# Reviewing a nanobody against Drosophila whacked

A leucine in a loop, next to helices bearing both nonpolar and charged side chains, marks the site considered here on the Drosophila melanogaster TBC1 domain family member whacked (wkd).

Target sequence: MATAPRSLDTISLCSTVSSCPDRNGFYGGFQRTDKPKEPLSKAQIIAREKKWLYMIDNWSIYMSKNYKKIRDRCRKGIPKSVRPKAWFYLSGAYLLKKKNPNVYNELLEKPGNPTTIEEIKKDKHRQFPFHEMFLDEQKVGQIELFNVLKAYSIYNPKVGFCQAQAPIAAFLLMHLPAEDAFWVFVSVCDVYLQDYFIPGLEVIQNDAGILEGLLKKTCPPVYRHLQKHKVEPLLYMTDWFLCAMTRTLPWETLLRVWDCFLAEGIRVIFKVALVIIGASLSRHKVRKTCTGLCETLAVLRSPEEHIVEEEFIINNMMRLNLRVEDFQIEHTRQKARRAKQKAQQEAESSGSGNGHRRNMPTL

Starting nanobody: QVQLQESGGGLVQPGGSLRLSCAASGFTFSEYWMSWVRQAPGEGREWVSSISGSGGSTYYADSVKGRFTIARDNVKNTLYLLMDSLKSDDTAVYYCAKDTSEYFLGDFDYWGQGTQVTVSS

The predicted pose of the binder on its target:
Amino acid sequence: MATAPRSLDTISLCSTVSSCPDRNGFYGGFQRTDKPKEPLSKAQIIAREKKWLYMIDNWSIYMSKNYKKIRDRCRKGIPKSVRPKAWFYLSGAYLLKKKNPNVYNELLEKPGNPTTIEEIKKDKHRQFPFHEMFLDEQKVGQIELFNVLKAYSIYNPKVGFCQAQAPIAAFLLMHLPAEDAFWVFVSVCDVYLQDYFIPGLEVIQNDAGILEGLLKKTCPPVYRHLQKHKVEPLLYMTDWFLCAMTRTLPWETLLRVWDCFLAEGIRVIFKVALVIIGASLSRHKVRKTCTGLCETLAVLRSPEEHIVEEEFIINNMMRLNLRVEDFQIEHTRQKARRAKQKAQQEAESSGSGNGHRRNMPTL
Amino acid sequence: QVQLQESGGGLVQPGGSLRLSCAASGFTFSEYWMSWVRQAPGEGREWVSSISGSGGSTYYADSVKGRFTIARDNVKNTLYLLMDSLKSDDTAVYYCAKDTSEYFLGDFDYWGQGTQVTVSS
């Protein structure tokens, strides 16, 4: 949930983005910001911890009557000591666990789909391979990762297992006990990233279109460059969105983005993506080297270190002039586009007389 | 040594059909996303279609949706592109590309030499 927007005026955003380079010569409104170099004092950390614990003790009141306070404190960053408990509450997992006290253990006792179990076993070894928790098959981390993914596949058989889910589950297990991590994982997959993991991945294709429309609004020169070179957004954004940035951002930035993501939802992922795209391609000399598909994808997959720094991402994400209405406009545009595509496909199918081209011939 | 070899291109009239093949070797074919990318004369490369390692997920560029079908045979290590209702705009060299990622799309590390498709009246 973003702060109420000033206007639905796309022209205003285009003018801001296209006419004013930042201090380092970047168009698109992305500027390197000075951040405090000074770490918080011990007293400041304790004060923030106390405020968070108080909010957690009064969670239903804050969620119903003072959500803005929760959001603003997430944007400042959740103190490390309280972050796991804060995520448990922010995600709504505390309610899921309370309403389902035996379900996780019951799911673990079930055998699961044999094919799905094999896919999970194959994929779990790839998660955070440099982290001690996941290096050894016999370590608790690998066992817990398997258990959470297996339990989820039984819990939501419509999805089963999508490989993109493993980094999310592993990330949560680095912060939370297994059952708590499971319920946060359920919330993330079923609410925050609703329908993302259904086979066919149709929802992510829609969100690629929304991202493209938002890029046109926030960074017109970068949008025009990608259009000119036919760089489809699905090619660079899929792992960013499906994995909720867990494979994309440095550790400290990832933690801060997730503090915001669990409070504000998928719009945070869109905003982070826009910052990465805009900042990576805002300089004309960089765009000159990105004259083709592969060169452009390489730049977007390996953003410069300063672009993915904590303060750069959070500050520029906040400076994007995007409101809930802007996302609604793009959602409507994509709905209309899909309806037009369905009508075209129906007309072509009727005209051809062959309605079964989608089936693979026996080879 | 990763090797990709396209075949099946040729000259065809508008409205015609072709099947392209890409023989793959030197890697575990079934574990990687595979893509078709084309390049028309005087143009940059344009992504056409992609398929997941298992074959369970497919993606198509808007320009070919409903006309082209991507497929793979993981026993024969072969990628296919079935092209129907061909138009003059489909004239290009078609490349088979391997993704570096085992479950994500967009980071192509190996390419075939390409096969020419010409659609002319």
């Amino acid at each position: 949930m973003a702060t109420a927007p000033r206007s639905l005026d796309t022209i205003s955003l285009c003018s801001t983005v296209s006419s004013c380079p930042d201090r380092n010569g970047f168009y698109g409104g992305f500027q390197r910001t000075d951040k405090p170099k000074e770490p918080l004092s011990k007293a400041q950390i304790i004060a923030r911890e106390k405020k968070w614990l108080y909010m957690i003790d009064n969670w239903s009141i804050y969620m119903s009557k003072n959500y803005k306070k929760i959001r603003d404190r997430c944007r400042k960053g959740i103190p490390k000591s309280v972050r796991p408990k804060a995520w448990f509450y922010l995600s709504g997992a505390y309610l899921l666990k309370k309403k389902n006290p035996n379900v996780y253990n019951e799911l673990l006792e079930k055998p699961g789909n044999p094919t799905t179990i094999e896919e999970i076993k194959k994929d779990k070894h790839r998660q955070f391979p440099f982290h001690e928790m996941f290096l050894d098959e016999q370590k608790v981390g690998q066992i817990e990762l398997f258990n959470v993914l297996k339990a989820y596949s039984i819990y939501n058989p419509k999805v089963g297992f999508c490989q993109a889910q493993a980094p999310i589950a592993a990330f949560l297990l680095m912060h939370l006990p297994a059952e708590d991590a499971f319920w946060v994982f359920v919330s993330v997959c079923d609410v925050y990233l609703q329908d993302y993991f259904i086979p066919g991945l149709e929802v992510i294709q829609n969100d690629a279109g929304i991202l493209e429309g938002l890029l046109k609004k926030t960074c017109p020169p970068v949008y025009r460059h990608l259009q000119k070179h036919k760089v489809e957004p699905l090619l660079y954004m899929t792992d960013w969105f499906l994995c909720a940035m867990t494979r994309t951002l440095p550790w400290e930035t990832l933690l801060r983005v997730w503090d915001c993501f669990l409070a504000e939802g998928i719009r945070v992922i869109f905003k982070v993506a826009l910052v990465i795209i805009g900042a990576s391609l805002s300089r004309h000399k960089v765009r000159k080297t990105c004259t083709g598909l592969c060169e452009t994808l390489a730049v977007l997959r390996s953003p410069e270190e300063h672009i993915v720094e904590e303060e750069f991402i959070i500050n520029n994400m906040m400076r994007l002039n995007l409101r809930v209405e802007d996302f609604q406009i793009e959602h409507t545009r994509q709905k209309a586009r899909r309806a037009k595509q369905k009508a075209q496909q129906e007309a072509e199918s009727s005209g051809s007389g062959n309605g079964h081209r989608r089936n693979m011939p026996t080879l | 040594q990763v090797q990709l070899q396209e075949s099946g291109g040729g000259l065809v009239q508008p409205g015609g059909s072709l099947r392209l093949s890409c023989a793959a070797s030197g890697f575990t074919f079934s574990e990687y996303w595979m893509s078709w990318v084309r390049q028309a004369p005087g143009e940059g490369r344009e992504w056409v279609s992609s398929i997941s390692g298992s074959g369970g997920s497919t993606y198509y560029a808007d320009s070919v949706k409903g006309r082209f079908t991507i497929a793979r045979d993981n026993v024969k290590n072969t990628l296919y592109l079935l092209m129907d209702s061909l138009k003059s705009d489909d004239t290009a060299v078609y490349y088979c590309a391997k993704d570096t990622s085992e479950y994500f799309l967009g980071d192509f590390d190996y390419w075939g030499q390409g096969t020419q498709v010409t659609v002319s009246s």

Every structure and outcome here is predicted, and none rests on a measurement. Numbering runs sequentially along each chain and follows no antibody scheme. Each round modifies the template, the best design so far.

## Round 1: position 103

With glutamate in place of Tyr103 in CDR3, the nanobody is expected to bind as poorly as the starting design. Neither settles into a reliable position on the target, so there are no contacts by which to judge this exchange of a ring for an acid. The starting design remains the template.

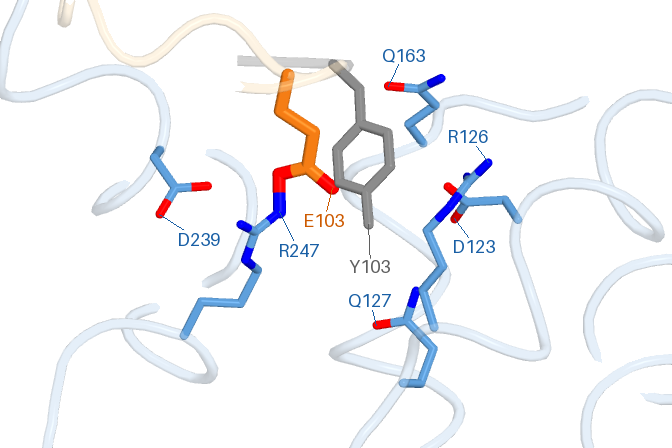
Glutamate (orange) in place of binder Tyr103 (gray), with target residues including Asp123, Arg126 and Arg247 in blue. The close-ups each come from a single predicted structure, whose polar contacts are dashed; a bond that most other predictions lack is treated as absent in the text.

## Round 2: positions 59, 102 and 103

The variant with threonine in place of Tyr59 in CDR2, plus arginine in place of Glu102 and lysine in place of Tyr103 in CDR3, is predicted to bind the target just as poorly. Even with a much more positive CDR3, it finds no convincing placement, and all three replacements are dropped.

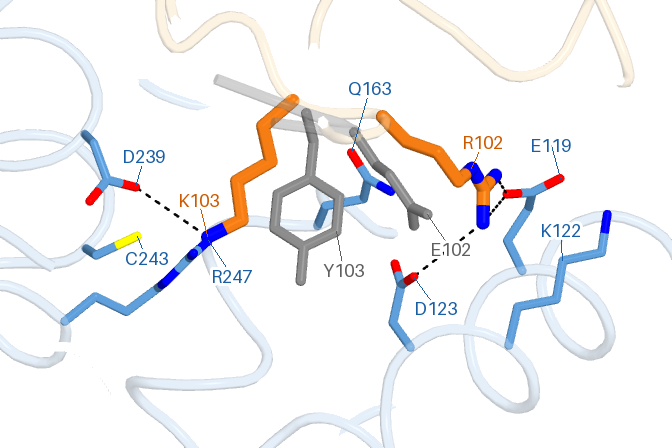
Arginine in place of binder Glu102 and lysine in place of Tyr103, with target Glu119, Asp123 and Asp239.

## Round 3: position 100

Against the template, tyrosine in place of Thr100 in CDR3 is predicted to leave the nanobody an equally poor binder. The added ring produces no dependable interface, and the template stands.

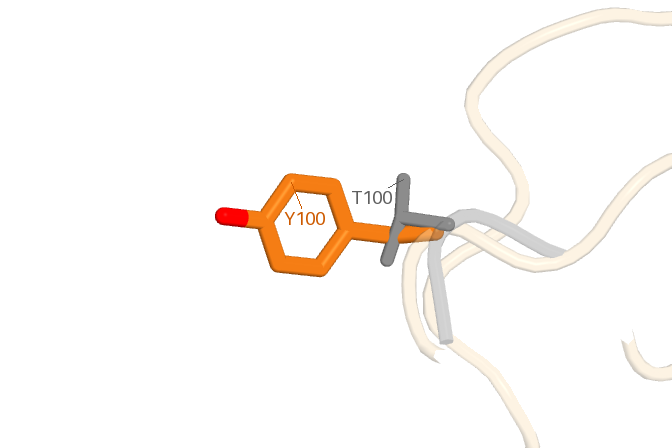
Tyrosine in place of binder Thr100, with no target residue near enough to draw.

## Round 4: positions 62 and 103

Lysine in place of framework Asp62, with tryptophan in place of Tyr103 in CDR3, yields a binder expected to grip the target far more firmly. A well-defined complex now appears. Binder Lys62 forms a salt bridge with target Glu212, and both rests against target Glu232 and makes a backbone hydrogen bond to it, though the target's positive Arg337 lies nearby. Binder Trp103 leans on target Arg247.

Lysine plausibly suits two glutamates that would repel aspartate, while tryptophan offers arginine a broad aromatic face. Neither replacement is tested alone, so the credit belongs to the pair, and both enter the template.

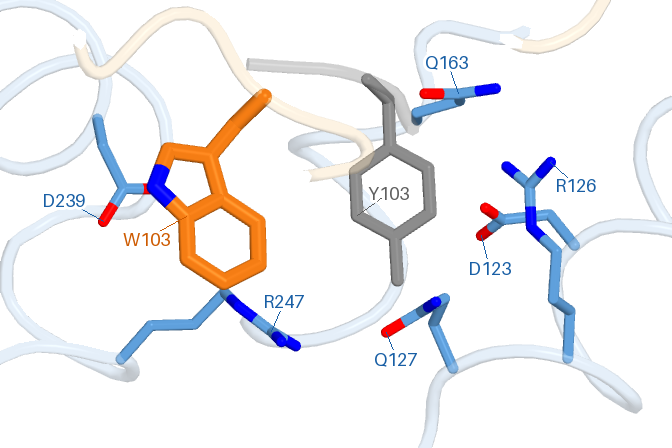
Tryptophan in place of binder Tyr103, with target Gln163, Asp239 and Arg247.

## Round 5: positions 31 and 54

The variant with aspartate in place of Glu31 in CDR1 and lysine in place of Ser54 in CDR2 is computed to bind about as strongly as the template. Binder Glu31 only grazes target Lys122, whereas Asp31 forms a salt bridge with it. Binder position 54, previously without a stable contact, brings a positive charge near that same lysine. The nanobody also shifts, and its Glu46 loses a salt bridge to target Lys230. Gains and losses may cancel, and neither replacement is kept.

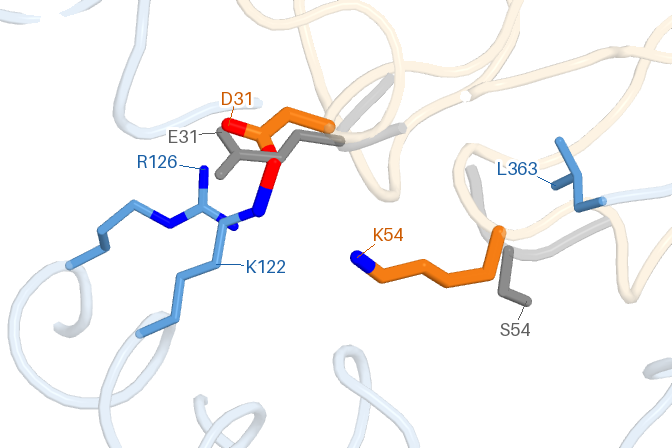
Aspartate in place of binder Glu31 and lysine in place of Ser54, with target Lys122, Arg126 and Leu363.

## Round 6: position 101

With tyrosine in place of Ser101 in CDR3, the nanobody is modelled to bind the target about as well. The serine has no lasting partner, and the larger ring merely brushes target Arg247. As the binder moves, its Glu31 gains a salt bridge to target Lys122 and its Glu46 loses one to target Lys230, apparently an even trade. Serine stays.

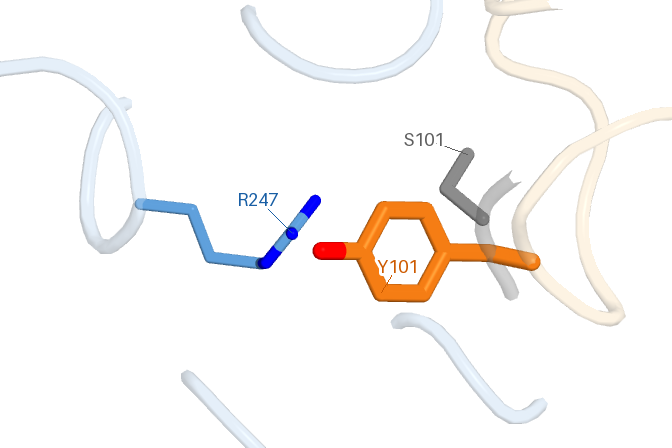
Tyrosine in place of binder Ser101, with target Arg247.

## Round 7: position 104

Against the template, arginine in place of Phe104 in CDR3 is predicted to leave binding essentially unchanged. The phenylalanine lies against target Thr238. In a shifted complex, the arginine lies along target Arg301 and hydrogen-bonds to its backbone. Repulsion between the two positive side chains may offset that bond, and the template is retained.

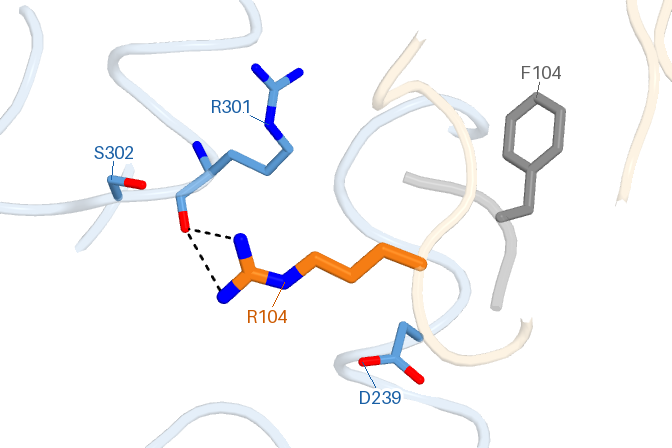
Arginine in place of binder Phe104, the old binder overlaid on the new pose, with target Asp239, Arg301 and Ser302.

## Round 8: positions 52 and 104

Arginine in place of Ser52 in CDR2, with arginine in place of Phe104 in CDR3, yields a binder computed to grip the target more firmly. The binder repositions. Its Ser52 has no regular partner, but the longer Arg52 hydrogen-bonds to target Gln163 and presses against target Leu201. Binder position 104 again exchanges target Thr238 for Arg301, despite the like charge.

Because Arg104 alone makes little difference, the gain seems to come from Arg52, by itself or in concert with Arg104. Both join the template.

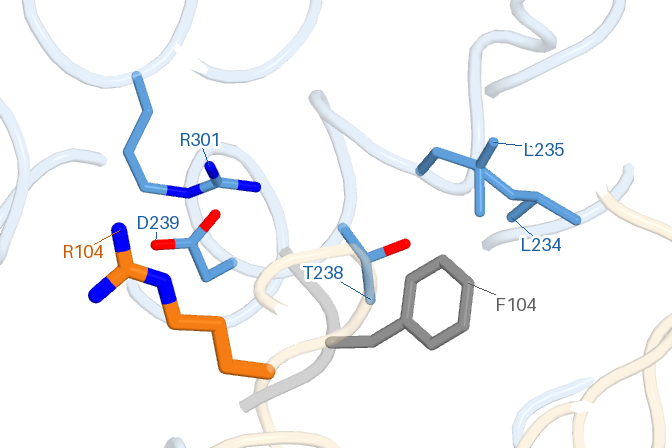
Arginine in place of binder Phe104, with target Leu235, Thr238 and Arg301.

## Round 9: position 59

The variant with phenylalanine in place of Tyr59 in CDR2 is expected to bind about as strongly as the template. The tyrosine hydrogen-bonds to the backbone of target Leu201 and touches target Gln205 and Leu234. Without the hydroxyl, the ring nestles among target Leu201, Ile204, Gln205, Leu234 and Thr238.

This wider packing may only repay the lost hydrogen bonds, which also include those from binder Arg52 to target Gln163 and from binder Ser57 to the backbone of target Gly200. The template is unchanged.

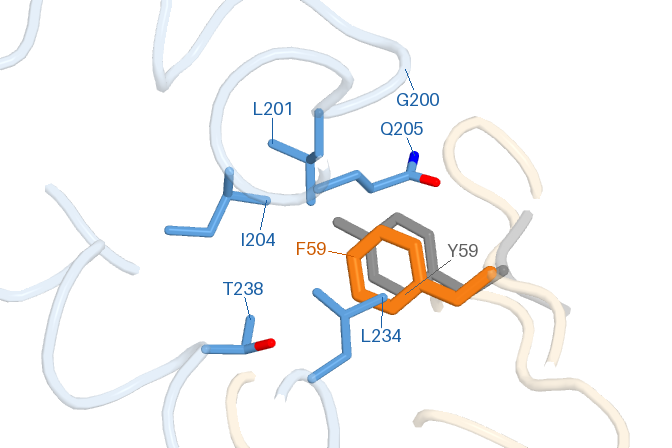
Phenylalanine in place of binder Tyr59, with target Leu201, Ile204, Gln205 and Leu234.

## Round 10: position 101

On the current template, the variant with tyrosine in place of Ser101 in CDR3 is predicted to bind the target worse. Neither side chain holds a contact, so the cost appears indirect. The binder's Arg104 no longer rests on target Arg301, and its Asp107 loses a salt bridge to the same residue. The bulky ring may disturb how CDR3 sits, and it is discarded.

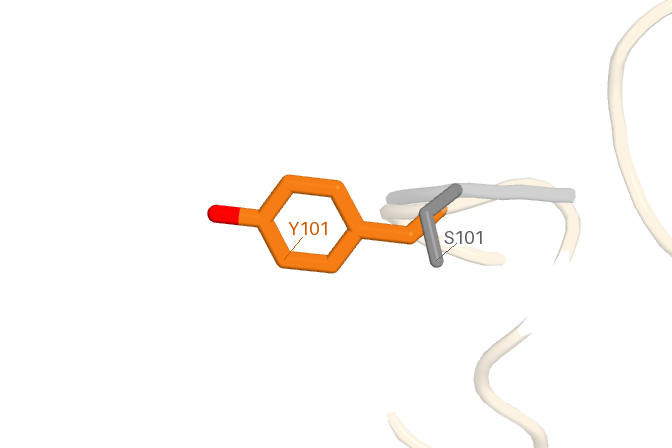
Tyrosine in place of binder Ser101, with no target residue within drawing range.

## Round 11: positions 32 and 102

Against the template, glutamine in place of Tyr32 in CDR1 and isoleucine in place of Glu102 in CDR3 are predicted to make a poorer binder. Binder position 32 has no consistent contact before or after. Binder Glu102 touches and hydrogen-bonds to target Gln163, whereas isoleucine only skims target Asp123, Arg126 and Gln163. The binder shifts, its Trp103 leaving target Gln163 and its Leu105 leaving target Leu235.

A nonpolar side chain likely suits this polar patch badly, although the two replacements cannot be separated. Neither is kept.

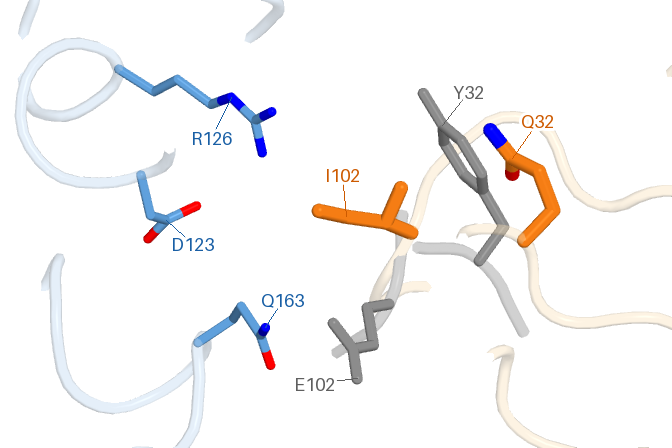
Isoleucine in place of binder Glu102 and glutamine in place of Tyr32, with target Asp123, Arg126 and Gln163.

## Round 12: positions 59 and 100

Phenylalanine in place of Tyr59 in CDR2, with serine in place of Thr100 in CDR3, yields a binder expected to grip slightly more firmly. The ring again trades its hydrogen bond for broader packing around target Leu201, Ile204 and Leu234. Binder Arg52 slips off target Leu201 but this time keeps its bond to target Gln163.

Since binder Phe59 alone is neutral, Ser100 seems to tip the balance. Neither threonine nor serine engages the target there, so direct contacts do not explain how. Both replacements enter the template.

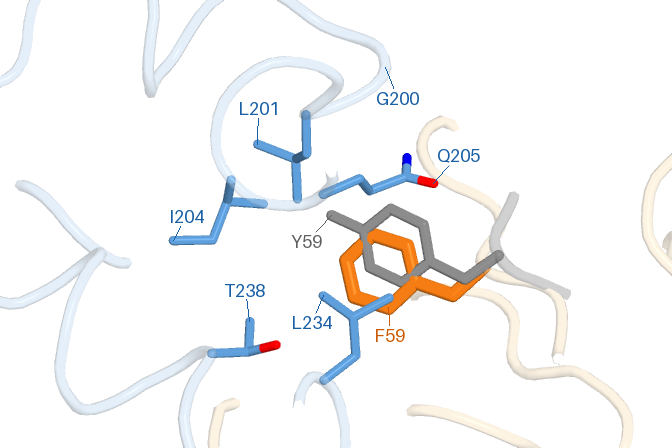
Phenylalanine in place of binder Tyr59, with target Leu201, Ile204, Leu234 and Thr238.

## Round 13: position 59

With alanine in place of Phe59 in CDR2, the nanobody is predicted to bind less strongly. A methyl group scarcely reaches target Gln205 and Leu234, presumably leaving the ring's largely nonpolar seat unfilled. The binder also moves, breaking the backbone hydrogen bond from its Gly56 to target Gly200 and the salt bridge from its Glu102 to target Arg126. Phenylalanine stays.

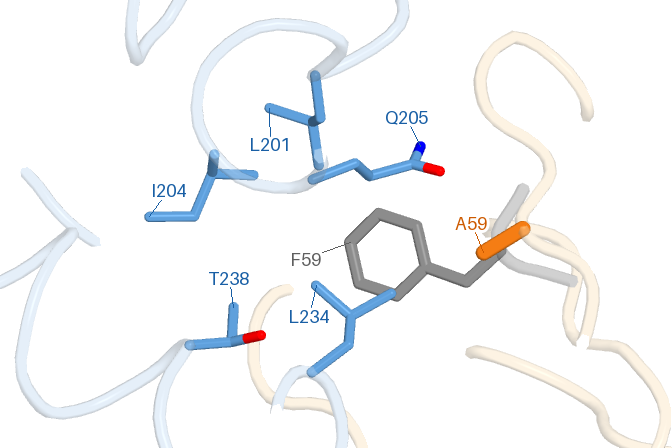
Alanine in place of binder Phe59, with target Leu201, Ile204, Gln205 and Leu234.

## Round 14: positions 103 and 104

The variant with glutamine in place of both Trp103 and Arg104 in CDR3 is modelled to bind the target slightly worse. Binder Trp103 rests on target Gln163, while Gln103 hydrogen-bonds to target Asp123 and Arg247 and lies against the latter. Binder Gln104 keeps the contact with target Arg301 without the like charge.

These contacts look favorable and do not readily explain the decline, though losing the large aromatic surface may matter. Neither replacement is adopted.

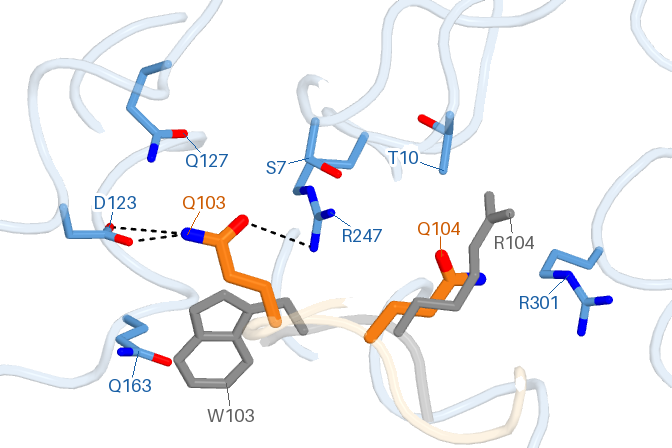
Glutamine in place of binder Trp103 and Arg104, with target Asp123, Gln163, Arg247 and Arg301.

## What this target wants

The best design comes from round 12 and is predicted to bind far better than the start, through a confidently modelled interface. Its new residues are Arg52, Phe59, Lys62, Ser100, Trp103 and Arg104.

Final nanobody: QVQLQESGGGLVQPGGSLRLSCAASGFTFSEYWMSWVRQAPGEGREWVSSIRGSGGSTFYAKSVKGRFTIARDNVKNTLYLLMDSLKSDDTAVYYCAKDSSEWRLGDFDYWGQGTQVTVSS

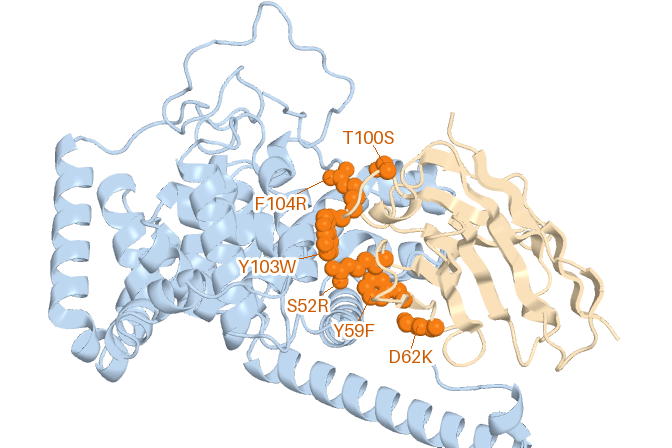
The whole final complex, with the target pale blue, the binder pale orange and side chains that differ from the start as orange spheres.

The predictions favor an aromatic ring at binder position 59, against the target patch around Leu201, Ile204 and Leu234, and a long hydrogen-bond donor at binder position 52, reaching target Gln163. They also favor the pairing of lysine at binder position 62, facing target Glu212 and Glu232, with tryptophan at binder position 103.

Around these, binder acids meet target bases: Glu31 and Glu102 pair with target Arg126, Glu43 and Glu46 with target Lys230, Asp84 with target Arg358, and Asp107 with target Arg301. Most of these pairs are not tested directly. Binder position 104 appears tolerant, accepting phenylalanine or arginine.

On the binder, the predictions argue against shrinking position 59 to alanine and against tyrosine at 101, which is neutral at best. Less certainly, because the replacements come in pairs, they discourage a nonpolar residue at 102 and glutamines at 103 and 104.